User: The target is a phage tail protein from Microbacteriaceae, possibly just one domain of it, and the binder is an 88-residue minibinder.

Target sequence: MSGRISLLVSRDMRVLVEAVRSLDPEVRKQLRAHTKQVAQPLWKDELAQHTGTRLQNRVLTDTARVSVTDMQITLKTAQVGKVSSGAKASQLAGPAEFGMSPSKTVTQRSRRGRQYTRRMGNVFGPPRRKGYVFFPTVRAAIPRVASLWWQTAYRTIAETIEKAGN

Starting binder: MKKKKRKYRRDLKLFKLLIIFAKLMDKGAKTPKQKRLMKKLFKYIDRNKRKVKKLPPKEAMKIIREILRRLKIILEMMLDDEEIEYEE

The two are predicted to dock like this:
């Protein structure tokens, strides 16, 4: 399961973008680029602060990505990548994030190709409805994402003014 | 009657842009100190409204950059105050 949250289009930012666009038609590209440049390290750093296990790190934190469209920020994890067993991060995202019943089993393959049943609940930790890594991180990051939005808006305006002044 | 193309229009548009940004920041002002600084900023803007229209581009840009400088200070204060609220 992949974790994806689209963080928020601000009406205030749309008003600002329209005003700046009359001065610099490239402002949307600049704003997207600045937003991604700041958001990517923020997302990775915040996930790392909530990561408690090597499995969580492999599946949820190392796979952190940010996508920016029309001033929307989408925080992503576990869309690409594999763990050492060959399982895709996307297949492990759900149990890595929400845990698994200790009694649950999964069929796995050894390096020689034999199938065997293994208890995977202990690897992921007990069930947690609020999540272990992704969702706690998103909840903690909301104020910093708002801060990011304001800082990015300011920087874009300042650069537009410097271009006009030259 | 002579009209310069982009530079003549840019000064006024940049000034209006900063007014839009200032109004958006004012919506987010929470503490008495933040509100007081925003009030001082709008007074500065009002005092210079006619000057920006009449000044040469270089002098108009000085006013515009001063507004931007004040906005940065207020924005940084607002962001610092916001972090304190969320940590508690």
């Amino acid at each position: 399961m992949s974790g994806r949250i689209s963080l928020l289009v601000s009406r205030d930012m749309r008003v600002l973008v329209e005003a700046v666009r009359s001065l610099d038609p490239e402002v949307r590209k600049q704003l997207r680029a600045h937003t991604k440049q700041v958001a990517q390290p923020l997302w990775k750093d915040e996930l790392a602060q909530h990561t408690g296990t090597r499995l969580q790190n492999r599946v949820l934190t190392d796979t952190a990505r940010v996508s920016v469209t029309d001033m929307q920020i989408t925080l992503k994890t576990a869309q690409v990548g594999k763990v050492s067993s060959g399982a895709k991060a996307s297949q492990l995202a759900g149990p890595a994030e929400f845990g698994m019943s200790p009694s649950k089993t999964v069929t796995q393959r050894s390096r020689r190709g034999r199938q065997y049943t293994r208890r995977m609940g202990n690897v992921f930790g007990p069930p947690r409805r609020k999540g272990y890594v992704f969702f706690p991180t998103v909840r903690a990051a909301i104020p910093r994402v708002a801060s990011l939005w304001w800082q990015t808006a300011y920087r874009t305006i300042a650069e537009t003014i410097e271009k006009a002044g030259n | 009657m002579k009209k310069k193309k982009r530079k003549y229009r840019r000064d006024l548009k940049l000034f209006k842009l900063l007014i839009i940004f200032a109004k958006l920041m004012d919506k987010g002002a929470k503490t008495p100190k933040q509100k007081r600084l925003m009030k001082k900023l709008f007074k500065y803007i009002d005092r210079n409204k006619r000057k920006v229209k009449k000044l040469p581009p270089k002098e108009a840009m000085k006013i515009i950059r001063e507004i931007l400088r004040r906005l940065k200070i207020i924005l940084e204060m607002m962001l610092d105050d916001e972090e304190i609220e969320y940590e508690e």

What is the site like?

Model: It is mostly helical and hydrophobic. Target residues L16, V20 and L23 form a surface with W150, Y154, I157 and I161, and the binder lays helices 1 and 3 against it. Binder K27 and R65 add salt bridges to target D12 and E162, respectively. All structures and binding effects here are computed, not measured in a laboratory. Each mutant is built on and compared with the reference, meaning the best design so far.

User: What does M61T+L75F do to the starting binder?

Model: Predicted affinity falls sharply, so the start remains the reference. In binder helix 3, M61 grazes target I161 and G165, while L75 rests against target W150 and Y154. The mutant cannot be placed reliably. A rigid phenylalanine might crowd those aromatic rings, and threonine suits helices less than methionine does, but neither swap can be singled out.

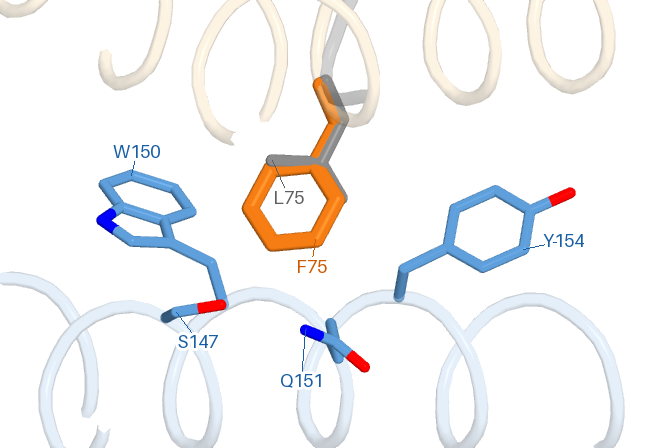
L75F is overlaid on the earlier pose near target S147, W150, Q151 and Y154, with the old side chain gray, the new one orange and target residues blue. Throughout, dashed lines are the polar contacts of just the one model drawn; the description keeps to bonds found in a majority of the models.

User: What about M78I?

Model: This mutant is predicted to bind more tightly and becomes the reference. Neither methionine nor isoleucine at this helix 3 position keeps a contact with the target. However, the pose shifts, and binder L68 gains a backbone hydrogen bond to target Y154. The branched side chain may act indirectly, by altering how the helix sits.

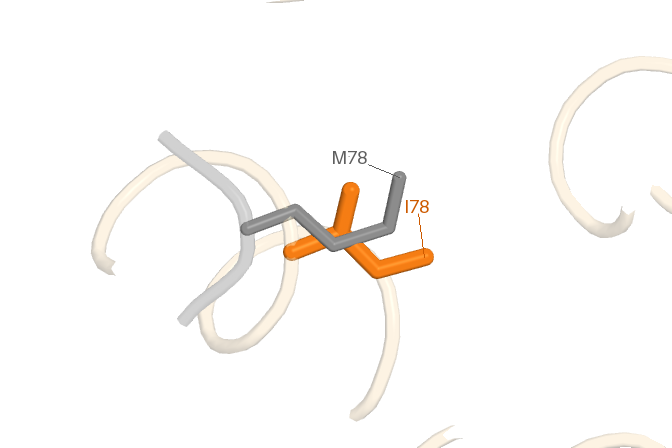
M78I is shown with no target residue near enough to draw.

User: How does L18F+L68A fare?

Model: It underperforms badly in silico and is dropped. In the reference, L18 on binder helix 1 touches target I161, and binder L68 lies against target Y154, A158 and I161. No dependable pose emerges for the mutant. Alanine probably leaves a hollow and phenylalanine may be too bulky, though their effects cannot be separated.

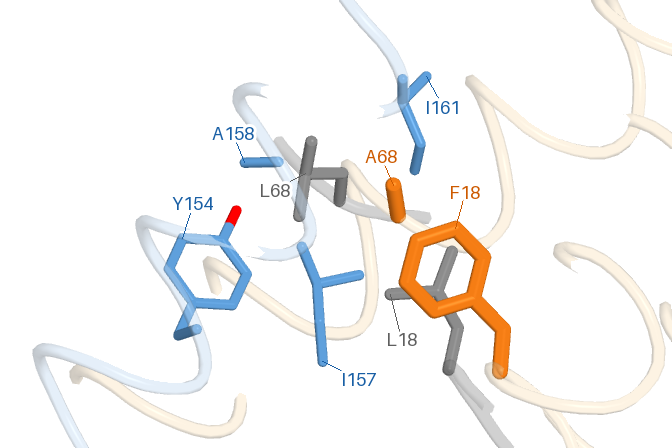
L68A+L18F is shown with target Y154, I157, A158 and I161.

User: And L17W+E87W?

Model: The modelled interaction gets much weaker, and the reference stands. Binder L17, in helix 1, nestles among target A19, V20, L23 and I157, whereas E87 in the binder's tail only brushes target L8. The mutant's placement is uncertain. Tryptophan plausibly overfills the space around position 17, but the tail swap may contribute.

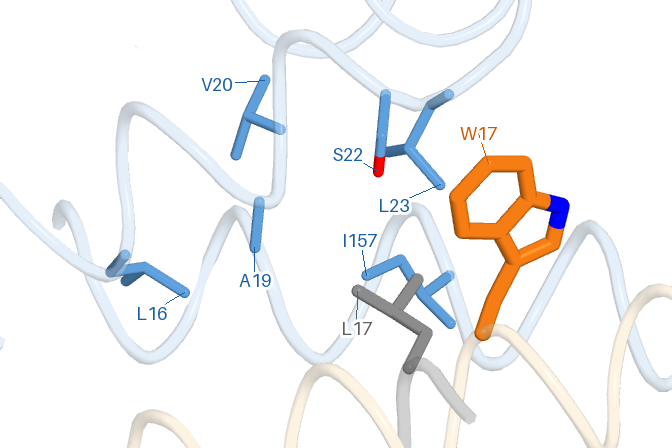
L17W appears among target L16, A19, V20, S22, L23 and I157.

User: What happens with L68M+E83T?

Model: It is predicted to bind more weakly, so neither swap is kept. Binder M68 meets target Y154, A158 and I161 as leucine does, and also reaches I157, but the backbone hydrogen bond is gone. In the binder's tail, T83 loses the faint contact of E83 with target R144. Elsewhere, binder I20 picks up target V15. The added hydrophobic contact apparently does not offset what is lost.

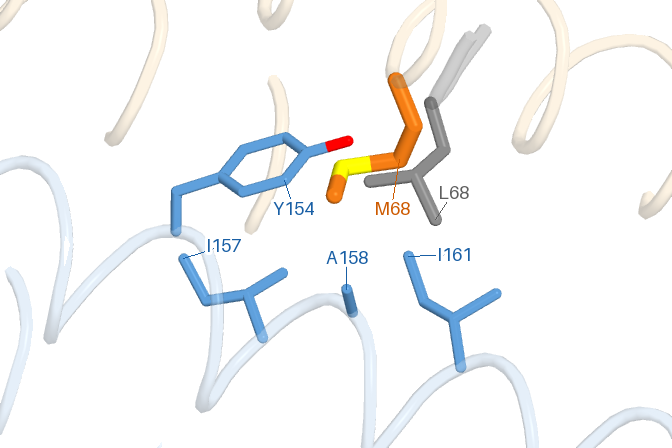
L68M is drawn beside target Y154, I157, A158 and I161.

User: What is the effect of L79F?

Model: Predicted affinity is about the same, and the reference keeps its leucine. On binder helix 3, L79 touches target S147 and Q151, while F79 touches S147 and W150. The position seems to accept either hydrophobic side chain, trading one neighbour for another.

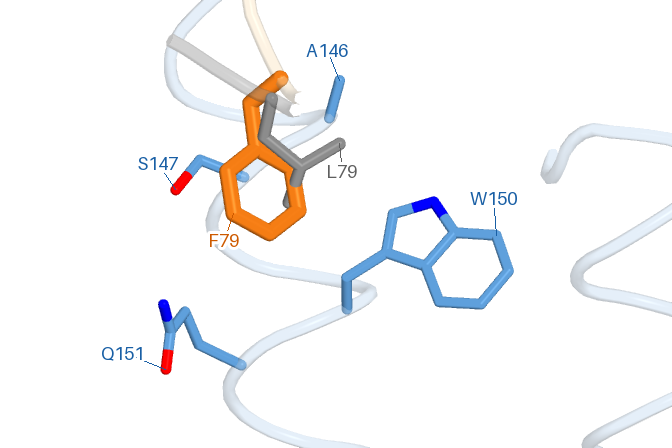
L79F is shown near target A146, S147, W150 and Q151, with the old binder overlaid on the new pose.

User: How about L68E?

Model: This swap is predicted to be very harmful and is discarded. The mutant has no reliable pose. Glutamate puts a charge where leucine meets target Y154, A158 and I161, and stripping water from a carboxylate without a positive partner is likely to be costly.

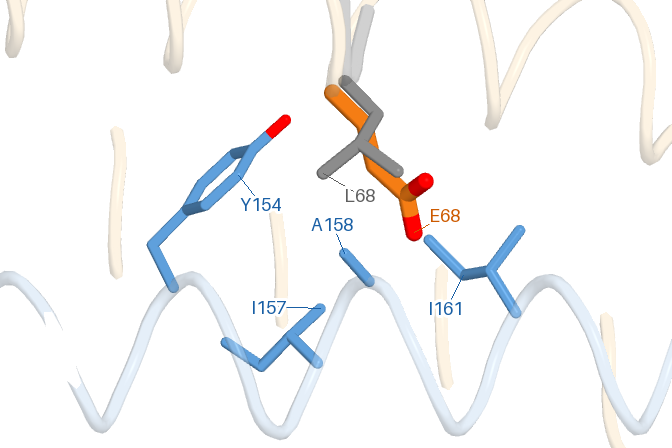
L68E is overlaid on the earlier pose beside target Y154, I157, A158 and I161.

User: What does F21L+E85N give?

Model: A steep fall in predicted affinity, leaving the reference unchanged. From binder helix 1, F21 reaches target L16, W150, A153, Y154 and I157, spanning both helical segments of the site. Binder E85, in the tail, has no lasting target contact. The mutant cannot be positioned with confidence. Leucine may be too small to replace the ring, although the tail swap is not ruled out.

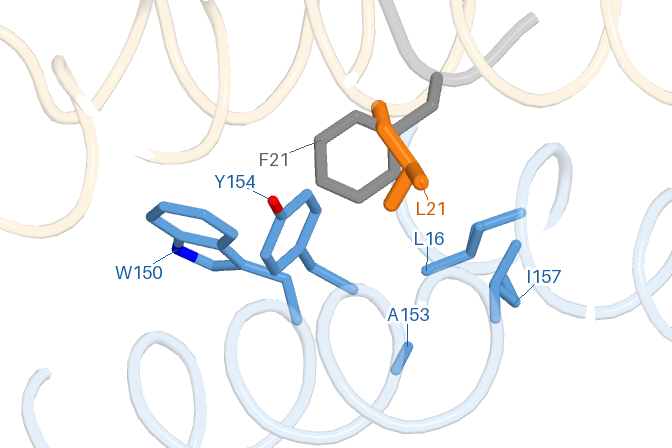
F21L appears with target L16, W150, A153, Y154 and I157.

User: And L68Y?

Model: It is predicted to bind far more weakly, so binder L68 stays. There is no trustworthy pose, but tyrosine may not fit where leucine lies against target Y154, A158 and I161. Together with the alanine, methionine and glutamate mutants, this suggests that the spot selects for shape as well as hydrophobicity.

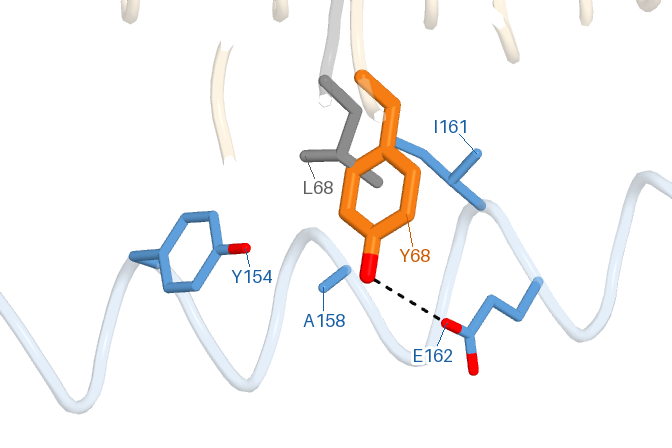
L68Y is drawn with target Y154, A158, I161 and E162.

User: How does R10Q+L17M compare?

Model: It underperforms by a wide margin in silico and is set aside. Both swaps are in binder helix 1. In the reference, R10 forms a salt bridge with target D24, which neutral glutamine cannot reproduce. Methionine is more flexible than leucine and may fit less snugly among target A19, V20, L23 and I157. The mutant's pose is unresolved, and either swap could be responsible.

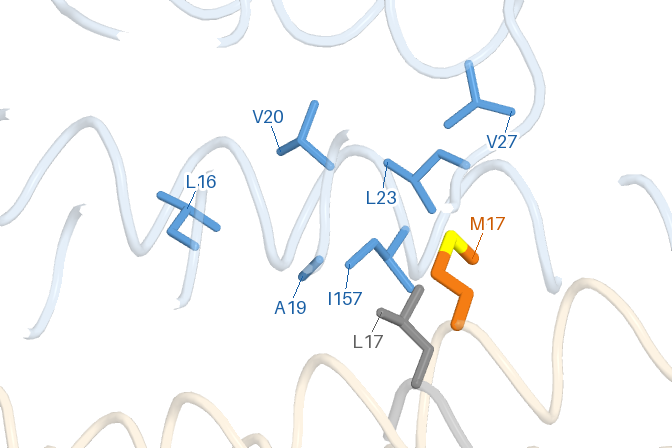
L17M is shown among target L16, A19, V20, L23, V27 and I157.

User: What about D11L+Q34E?

Model: Predicted affinity rises, and both swaps join M78I in the reference. Binder D11, in helix 1, has no stable target contact, but L11 settles against target G165. Position 34, in binder helix 2, has none before or after. Binder L14 and M61 gain contacts with target D24 and E162, respectively, while binder K13 loses target L23 and binder L68 loses target I161. Leucine plausibly covers the backbone that glycine leaves exposed, but its effect is not isolated from that of Q34E.

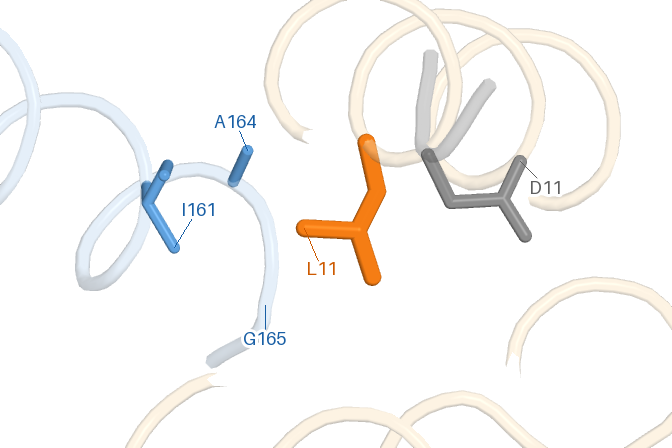
D11L appears beside target I161, A164 and G165.

User: What comes of L24W+E87M?

Model: The modelled interaction gets weaker, so the pair is not carried forward. L24 on binder helix 1 contacts target D12, V15, L16 and W150, whereas W24 retains only V15. Binder K27 also stops resting against target D12, and the tail swap removes a glancing contact with target V9. The large ring seems unable to sit where leucine does, though both swaps may matter.

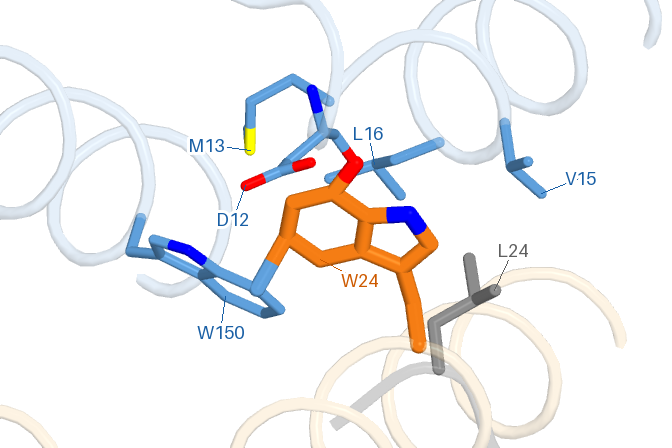
L24W is drawn with target D12, M13, V15, L16 and W150.

User: What does F21I do?

Model: Predicted affinity falls a long way, and binder F21 is retained. No convincing pose is found, and here the swap acts alone. As with leucine, an aliphatic side chain probably cannot match the broad ring lying among target L16, W150, A153, Y154 and I157.

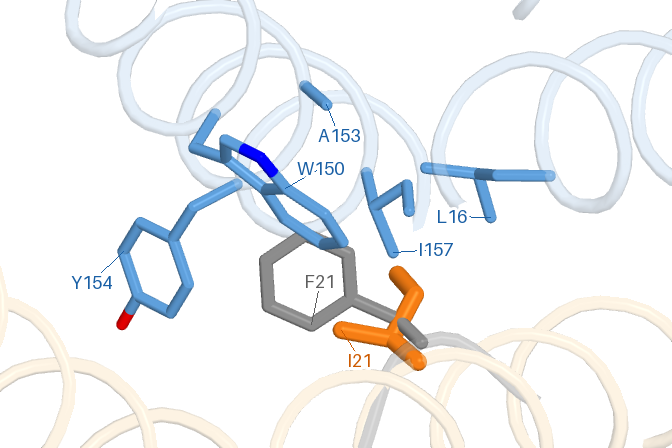
F21I is overlaid on the earlier pose among target L16, W150, A153, Y154 and I157.

User: And L75M+E76D?

Model: This mutant outperforms the reference in silico and replaces it. In binder helix 3, L75 touches target W150 and Y154, while M75 touches Q151 and Y154. Binder M25 now contacts target W150, as it does in the starting design, and binder L71 gains target Y154. Neither acid at binder position 76 engages the target steadily. Flexible methionine may let its neighbours settle around the rings, but the credit belongs to the pair.

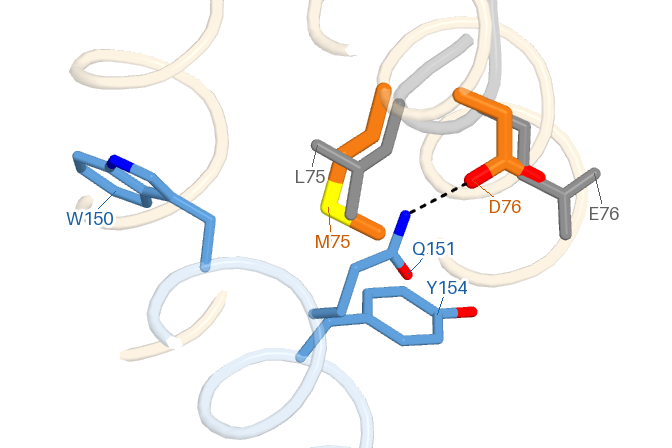
L75M+E76D is shown with target W150, Q151 and Y154.

User: How does M25Q+E82W fare?

Model: It is predicted to bind much more weakly, and the reference holds. On binder helix 1, Q25 loses methionine's contact with target W150. In the tail, W82 reaches target A146 and W150, where E82 has no regular partner. The pose shifts: binder M75 gains target W150 and binder L14 trades target D24 for L23, but binder R10 loses its salt bridge to target D24 and binder L11 leaves target G165. The new contacts seem to come at the expense of helix 1's seating.

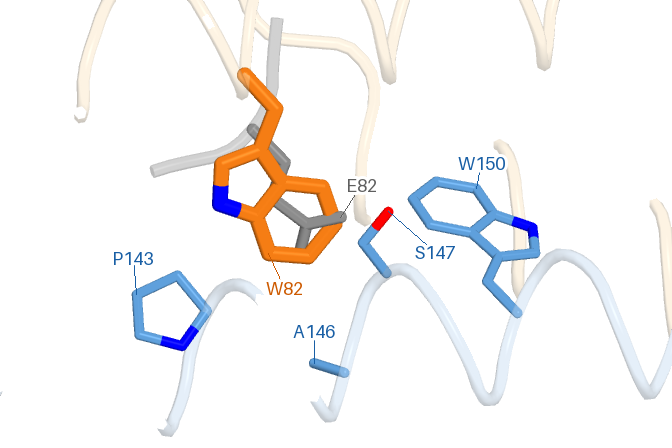
E82W is shown near target P143, A146, S147 and W150, with the old binder overlaid on the new pose.

User: Which design is best overall?

Model: The one carrying D11L+Q34E+L75M+E76D+M78I. It far outperforms the start in silico, and its interface is modelled with confidence.

Final binder: MKKKKRKYRRLLKLFKLLIIFAKLMDKGAKTPKEKRLMKKLFKYIDRNKRKVKKLPPKEAMKIIREILRRLKIIMDMILDDEEIEYEE

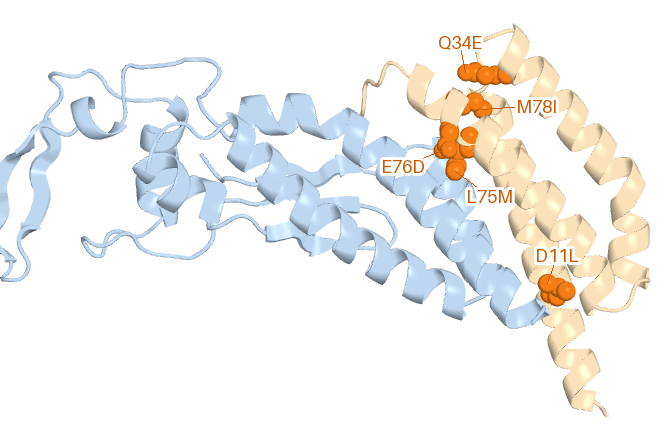
The whole final complex has the target in pale blue and the binder in pale orange, with side chains that differ from the start as orange spheres.

User: What does this target want from a binder?

Model: The predictions favor closely fitted hydrophobic side chains on two helices. On binder helix 1, that means aromatic F21 against target L16, W150 and Y154, flanked by leucines at 17 and 24, with M25 on target W150 and L11 by target G165. On helix 3, they favor leucine at 68 against target Y154 and A158, and methionine at 75, seen only together with D76. Position 79 tolerates leucine or phenylalanine, and isoleucine at 78 appears to help indirectly. Around this core, positive binder residues R10, K27 and R65 pair with target D24, D12 and E162, respectively.

The clearest things to avoid are glutamate or tyrosine at binder position 68 and loss of the ring at 21. Paired swaps also argue, less directly, against tryptophan at 17 or 24, phenylalanine at 75 and glutamine at 10 or 25. The predictions favor new contacts that leave the central packing and the flanking salt bridges in place.